Designing a minibinder against an ApeA N-terminal domain

A site that mixes oily side chains with charged and polar ones poses a chemical problem: a binder must fit the nonpolar surface closely while compensating any polar group it takes out of water. The target here, an ApeA N-terminal domain-containing protein from Bacteroidota, presented such a site, mostly on helices.

Target sequence: MIEWINEKFGTEFTEEQLINVKDFSLLWNIFENLVCGNRCNVNRLDERLNPIEFQIADFQENFEYFQNRYTENGTTNVRFEHLNFRNGDRKEFVSNVLLGNENVTSAKVLALTIIVFRFRNNLFHGLKDFMQIDQQEENFRNANQVLKTILTHY

Starting 69-residue minibinder: QSEIEEAKELIEELIERGSISAAREGAFLLLAAEDNDALLREAKSRLERAVENIDDDDDDDDDFDPSVQ

This is the structural model for those sequences.
Amino acid sequence: MIEWINEKFGTEFTEEQLINVKDFSLLWNIFENLVCGNRCNVNRLDERLNPIEFQIADFQENFEYFQNRYTENGTTNVRFEHLNFRNGDRKEFVSNVLLGNENVTSAKVLALTIIVFRFRNNLFHGLKDFMQIDQQEENFRNANQVLKTILTHY
Amino acid sequence: QSEIEEAKELIEELIERGSISAAREGAFLLLAAEDNDALLREAKSRLERAVENIDDDDDDDDDFDPSVQ
């Protein structure tokens, strides 16, 4: 299957390079069906996740990873800008949570989920992002952990 | 293995008709399904829906900007 994909899309991926991305594709499909129904957006994620009593300890490692990746010296960085937030994706909300201006557990979980939603959208909408997918292993490992943790409540 | 071959044909149709984003998504889902029959059927079903909706493109595609995240 990987050989066929590499031929069709002009890539040289190996199975090891794609492990976390393969898992992400499966986990996102399950998450979208169980959490959002058919199609996710940020408002739908907020509605579905808000009533769940999450434990921040279950997300703490993932929160620290994304906080360290997207903030420097008390501000968000260029990598945060490259998440390519769209209208309605609540960029300012995510920024405030990552900067520590909002510390409620439900806000942290939603912010993490919005980041994961941005990963899914960026993964599938551009050839350039597809060609660079093997370079984002840690991003997808952390995203998969967030999705798995949320899915334990479903 | 007919589910896999049918899914590949749907992916090729999506590529041929210019629906590259849907082709990628279906291909990754098919990869993740491996030998799981239920997941193979889900991947094929998603690809079938994508082919049916080629002319109903999601407006989200217009705002996409490829980047390093």
């Amino acid at each position: 299957m990987i050989e066929w994909i590499n031929e069709k899309f002009g890539t040289e991926f190996t199975e090891e390079q794609l492990i976390n991305v393969k898992d992400f594709s499966l986990l996102w499909n399950i998450f979208e069906n169980l959490v959002c129904g058919n199609r996710c957006n940020v408002n739908r994620l907020d509605e579905r996740l808000n009533p769940i009593e999450f434990q921040i300890a279950d997300f703490q490692e993932n929160f620290e990873y994304f906080q360290n990746r997207y903030t420097e010296n008390g501000t968000t960085n260029v990598r945060f800008e490259h998440l390519n937030f769209r209208n309605g994706d609540r960029k300012e909300f995510v920024s405030n949570v990552l900067l520590g201006n909002e510390n409620v557990t439900s806000a942290k979980v939603l912010a993490l989920t919005i980041i994961v939603f941005r990963f899914r959208n960026n993964l599938f909408h551009g050839l350039k992002d597809f060609m660079q997918i093997d370079q984002q292993e840690e991003n997808f490992r952390n995203a998969n952990q967030v999705l798995k943790t949320i899915l334990t409540h479903y | 293995q007919s589910e896999i071959e049918e899914a590949k044909e749907l992916i090729e149709e999506l590529i041929e008709r210019g629906s590259i984003s849907a082709a990628r998504e279906g291909a990754f889902l098919l990869l993740a399904a491996e030998d799981n029959d239920a997941l193979l059927r889900e991947a094929k079903s998603r690809l079938e829906r994508a082919v049916e909706n080629i002319d109903d493109d999601d407006d989200d595609d217009d705002d996409f900007d490829p980047s390093v995240q």

All structures and changes in binding were computed predictions, and none was checked by experiment.

In the starting model, binder helix 1 lay against target W4, K8 and F9. Helix 2 covered a broad patch including target I5, F9, L18, K22 and F124, helix 3 reached target L26, N29 and E32, and an acidic tail made scattered contacts. Each mutant was built on and compared with the current lead, the best design up to that point. Edits always refer to binder residues.

Per the model, A23N probably lowered affinity for the target. Binder A23, in helix 2, had rested against the ring of target F9, and the mutant could not be placed reliably on the target. Asparagine is larger, more polar and less favorable in a helix than alanine, so it plausibly suited this nonpolar contact poorly.

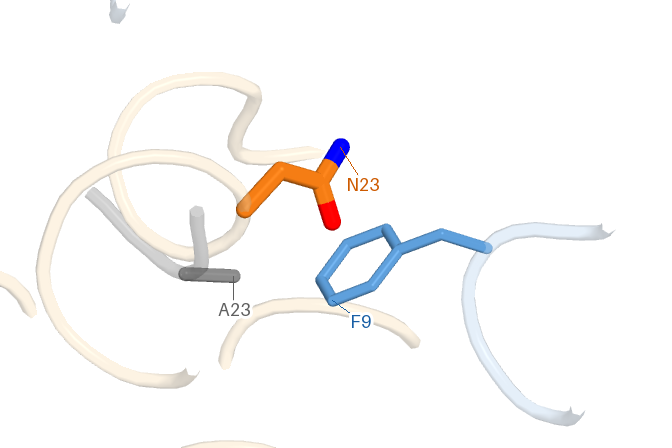
A23N overlaid on the earlier pose beside target F9, with the old side chain gray, the new one orange and target residues blue. Only one of the repeated predictions is pictured each time, with dashes for its possible hydrogen bonds; the discussion ignores those that don't recur across predictions.

Carrying E12P/L29F/D61Y, the binder was predicted to be impaired relative to the current lead. Binder E12 had formed a salt bridge with target K8, binder L29 had met target N29, and the tail's D61 had grazed target H125. No dependable complex emerged. Proline removes the charge and may have disrupted helix 1, though its effect was not isolated.

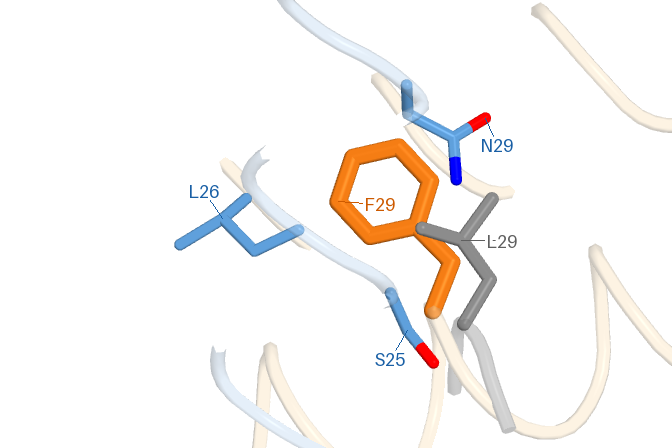
L29F with target S25, L26 and N29.

With I11T/E25L/A32D in place, the current lead was expected to remain the better binder. Binder I11 had touched target W4, binder E25 had paired with target R120, and binder A32 had sat against target K22. The mutant's placement was uncertain. Making two packing residues polar or giving up the salt bridge could each have contributed.

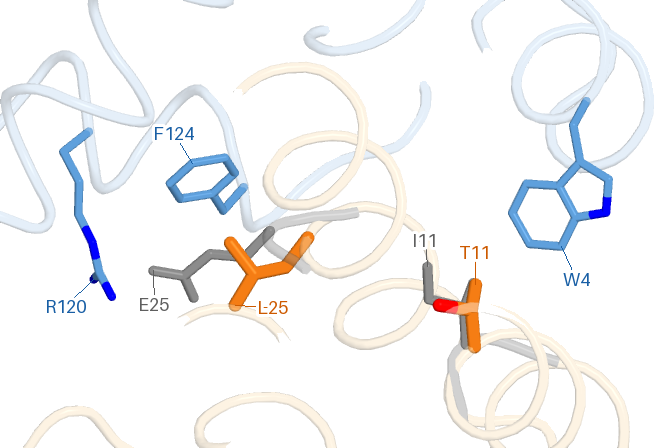
E25L and I11T overlaid on the earlier pose, with target W4, R120 and F124.

K8V/I11Y/F64Y yielded a binder predicted to grip the target less firmly than the current lead. Binder K8 and I11 had both leaned on target W4, while F64 in the tail had no stable partner. Reshaping helix 1 around the tryptophan was a possible cause, but there was no trustworthy pose to check this against.

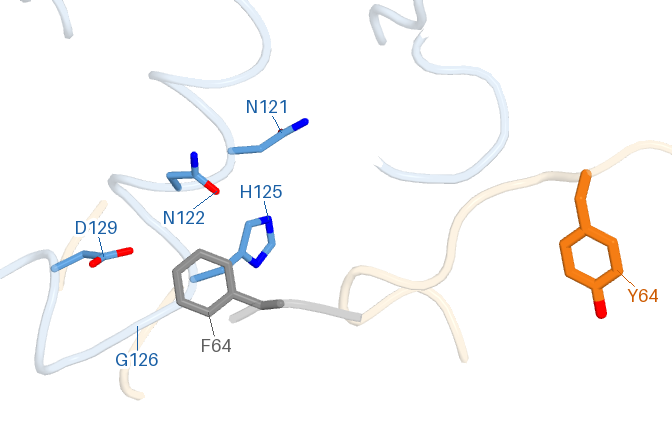
F64Y overlaid on the earlier pose, near target N122, H125 and D129.

A27K/L31I/V68T amounted to a predicted downgrade in binding. Binder A27 had nestled against target I5 and F9, and binder L31 among target M1, I2, I5, L18 and K22, whereas the tail's V68 was peripheral. The model settled on no clear arrangement. A long, charged lysine seemed ill suited to alanine's oily niche, and isoleucine's branching near the backbone may also have mattered.

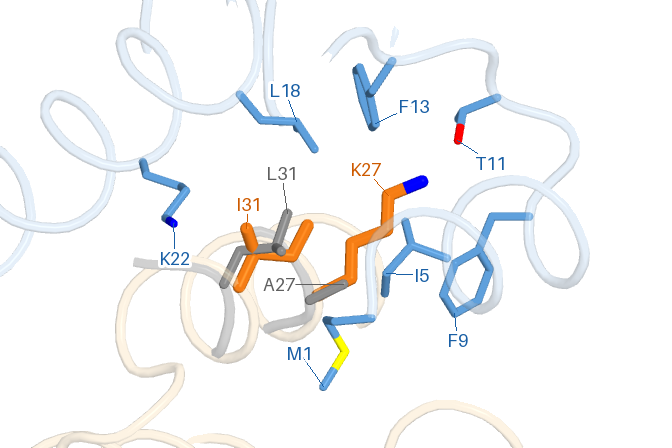
L31I and A27K with target M1, I5, F9, L18 and K22.

For mutant I15Y/E25F/L31M, computed affinity was lower than the current lead's. The edits altered the binder's contact with target F9 at position 15, removed the charge paired with target R120, and replaced the well-surrounded leucine. With no reliable pose, the cause remained unresolved, and the starting design stayed the current lead.

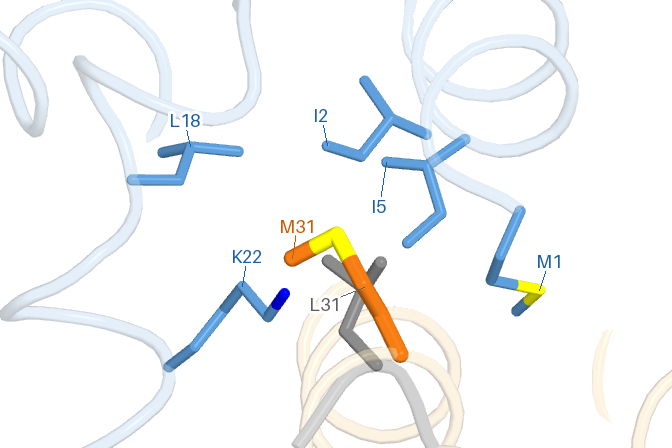
L31M overlaid on the earlier pose, among target M1, I2, I5, L18 and K22.

According to the model, E42Y probably boosted affinity. In helix 3, binder E42 had only brushed target N29 and N33. Tyrosine packed against target N29 and I30 and hydrogen-bonded to both the side chain and backbone of N29. Binder E25 also gained a hydrogen bond to that asparagine. A ring tipped with a hydroxyl apparently suited this partly polar surface, and E42Y was carried forward.

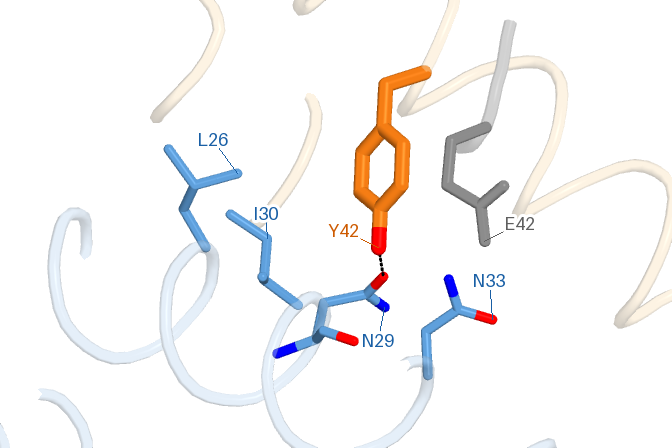
E42Y with target L26, N29, I30 and N33.

Carrying L30F, the binder was greatly impaired in predicted binding. Binder L30, in helix 2, had packed against target M1, but phenylalanine hardly made contact with it, and the hydrogen bond from binder E25 to target N29 disappeared. Both side chains are hydrophobic, so shape was the likely problem: a larger residue need not make more contact.

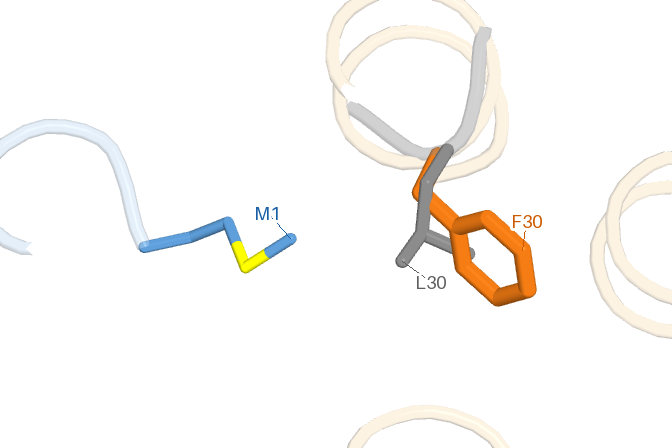
L30F beside target M1.

With E25W/F28Y/D58E in place, the current lead was expected to be roughly matched. Binder W25 gave up the salt bridge to target R120 but spread over target F24, S25, W28, R120, L123 and F124. In a shifted pose, binder Y28 met target L18, V21 and F130, while E58 in the tail found no lasting partner. Added packing may have offset the lost polar interactions. The edits were not kept.

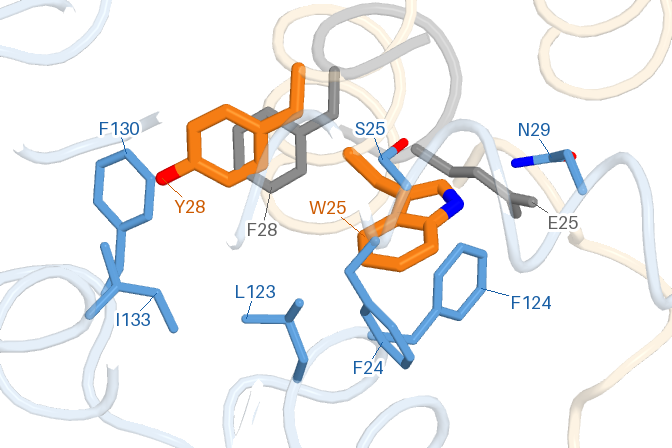
E25W and F28Y with target F24, S25, L123, F124 and F130.

K8M/E12Q/R49E yielded a binder modelled to grip far less firmly. Binder K8 had touched target M1 and W4, binder E12 had paired with target K8, and binder R49 in helix 3 had hydrogen-bonded to target N33, N38 and the backbone of G37. No convincing pose remained. Neutralizing one charged partner and reversing another plausibly loosened two separate parts of the interface.

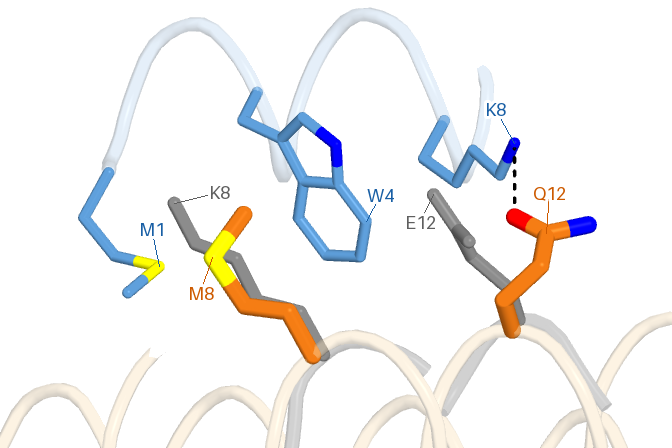
E12Q and K8M with target M1, W4 and K8.

I20R/L29I/R46F amounted to a large predicted upgrade. The pose shifted, and binder I29 packed against target S25 and L26 where leucine had met L26 and N29. Binder F46 lay against target N29, abandoning arginine's hydrogen bonds and its salt bridge with target E32. Binder R20 lost isoleucine's contact with target F9. Elsewhere, binder S21 gained a hydrogen bond to the backbone of target F124, and binder E25 no longer sat near the like charge of target E32. Since the edited residues mostly lost contacts, the benefit may have come from better overall seating. All three edits entered the current lead.

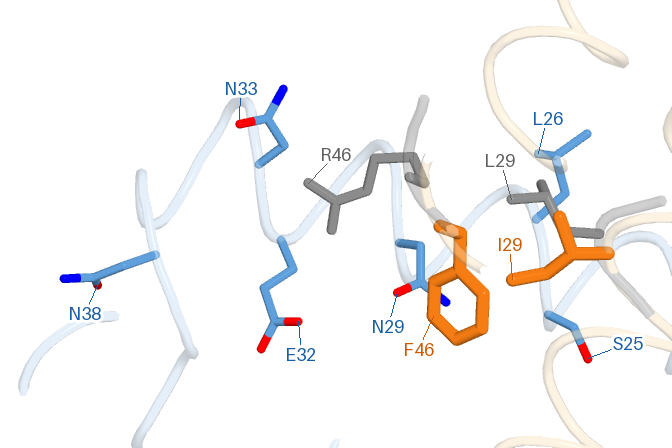
R46F and L29I with target S25, L26, N29 and E32.

Per the model, I15L/P66E/V68F probably reduced affinity. Binder L15 kept the contact with target F9. In the tail, P66 had rested on target D129, but neither E66 nor F68 held on to anything, and the pose moved so that helix 2 lost contact with target F130. Putting glutamate where proline had met an aspartate may have been unfavorable. The mutant was set aside.

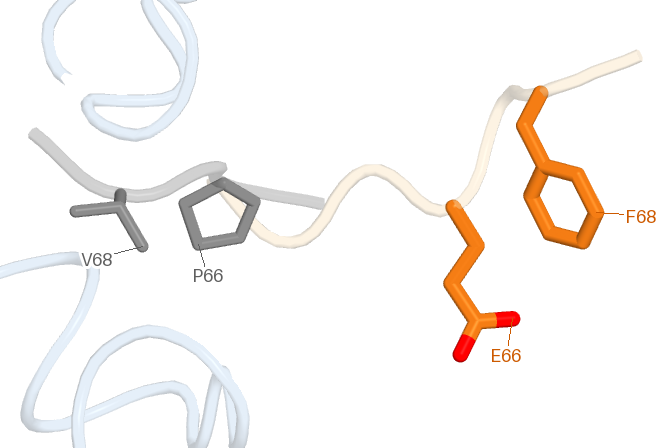
P66E and V68F, with the old binder overlaid on the new pose and no target residue near enough to draw.

Carrying I29F/F46G/S67A, the binder was predicted to be severely impaired. Binder F29 touched target L26 and N29 rather than S25 and L26, binder G46 lost the contact with target N29, and position 67 stayed unengaged. The pose shifted, returning binder E25 to the vicinity of target E32. Glycine may have both removed packing and destabilized helix 3. Phenylalanine at position 29 had now appeared in two losing mutants, though never alone.

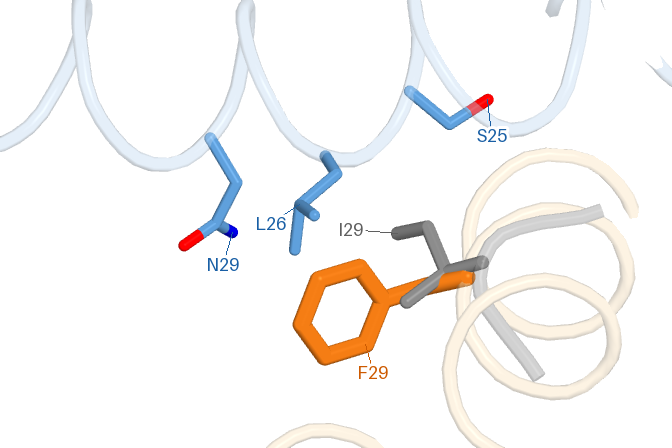
I29F with target S25, L26 and N29.

With L31D in place, the current lead was expected to be by far the better binder. Aspartate formed a salt bridge with target K22 but lost leucine's contacts with target I2 and L18. The new ion pair probably could not repay the lost packing and the cost of stripping water from a carboxylate among nonpolar side chains.

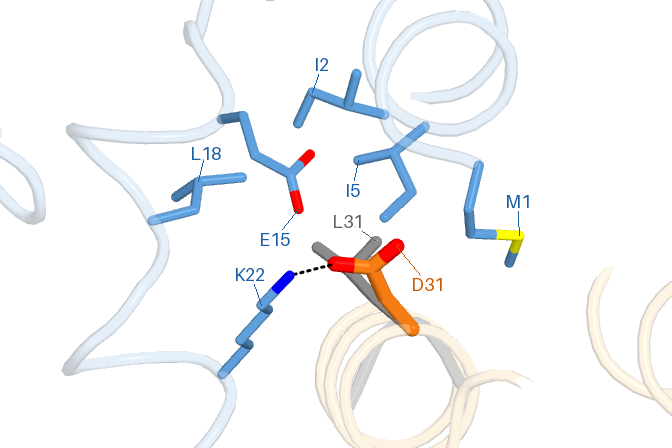
L31D among target M1, I2, I5, L18 and K22.

Y42N yielded a binder predicted to hold the target less firmly. Asparagine still hydrogen-bonded to target N29, but tyrosine's packing against target L26, N29 and I30 vanished and the pose shifted. This single edit suggested that the ring supplied much of tyrosine's value, and that a hydrogen bond alone was no substitute.

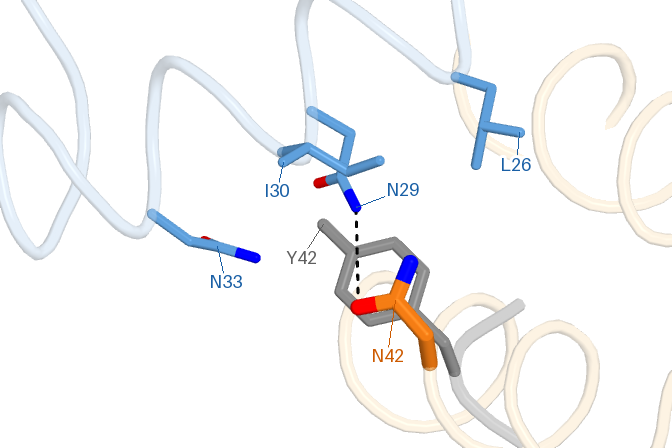
Y42N with target L26, N29, I30 and N33.

I15L/R24L/V68F amounted to an upgrade in modelled binding. Binder L15 touched target K8 as well as F9. Binder L24 lay among target F9, F124 and L127, where arginine had met F9 and F130, and binder F68 reached target L123 and F140, where valine had only skimmed the surface. I15L and V68F had fared worse alongside P66E, so the difference pointed to leucine suiting the oily surroundings of position 24, to the retention of P66, or to both. All three edits were carried forward.

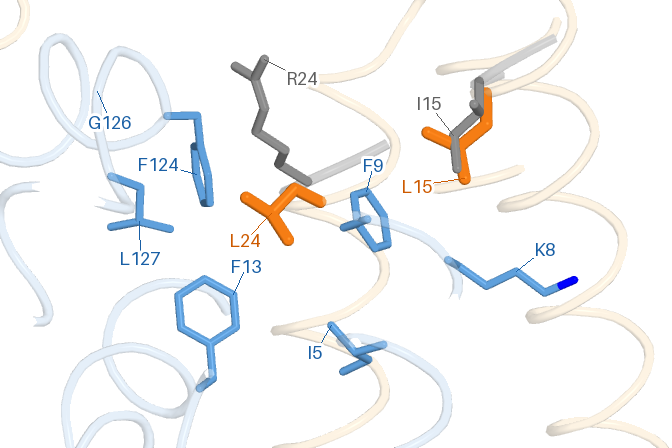
R24L and I15L with target K8, F9, F124 and L127.

For mutant S21K/D65S/S67I, computed affinity was similar to the current lead's. Binder K21 kept serine's contact with target F124 and added a hydrogen bond to target H125, while tail positions 65 and 67 lost their glancing contacts. The tail's tip gained hydrogen bonds too, so the contacts did not explain the lack of improvement. The edits were not retained.

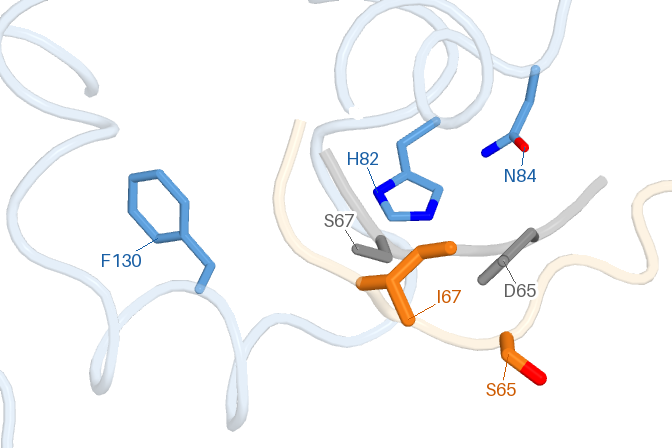
S67I and D65S with target H82, N84 and F130.

Per the model, S67I alone probably left affinity about the same. Binder S67 had just grazed target H82, and isoleucine made no persistent contact, as would be expected of a position contributing little. The current lead stood.

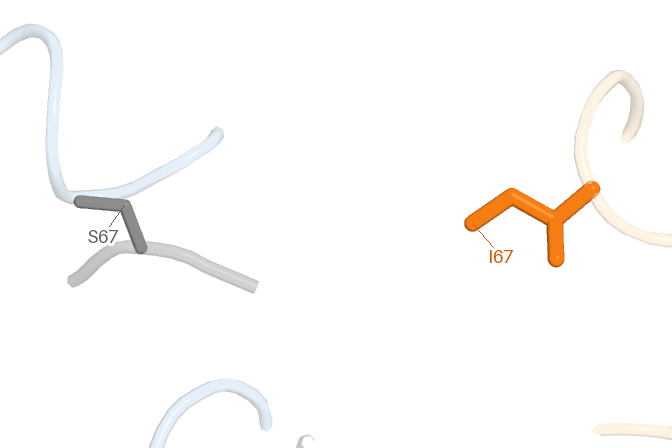
S67I, with the old binder overlaid on the new pose and no target residue near enough to draw.

The best design overall carried I15L/I20R/R24L/L29I/E42Y/R46F/V68F. It was predicted to bind far better than the start, and its interface was modelled with confidence.

Final sequence: QSEIEEAKELIEELLERGSRSAALEGAFILLAAEDNDALLRYAKSFLERAVENIDDDDDDDDDFDPSFQ

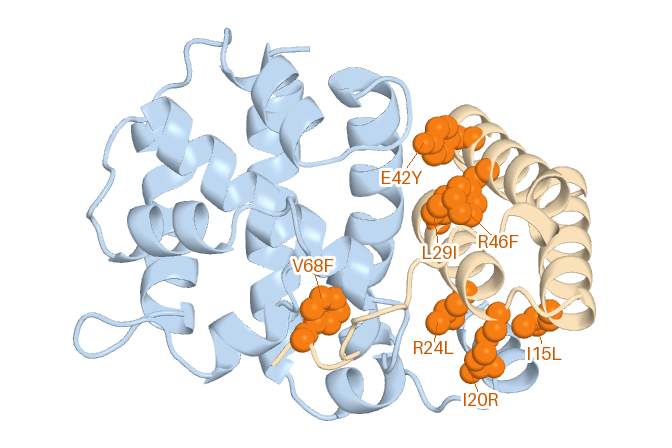
The final complex, with the target pale blue, the binder pale orange and side chains differing from the start as orange spheres.

The predictions favored a closely fitted, mostly nonpolar face on binder helix 2: alanines at 23 and 27 against target F9, aliphatic residues at 24, 29, 30 and 31, and an aromatic ring at 28. On helix 3 they favored tyrosine at 42 and phenylalanine at 46, over target I30 and N29. The best design also kept helix 1 against target W4 and F9, placed binder F68 on target L123 and F140, and paired binder E12 and E25 with target K8 and R120, although one mutant did about as well without the latter pair. Single edits supported the choices at 23, 30, 31 and 42, while the rest depended on combined edits and modelled contacts.

The predictions argued against asparagine at binder position 23, a bulky ring at 30, a negative charge at 31 and loss of the ring at 42, and less certainly against proline or glycine in the contacting helices. Overall, they favored side chains shaped to the target's nonpolar surface, and an extra hydrogen bond or salt bridge did not by itself ensure a gain.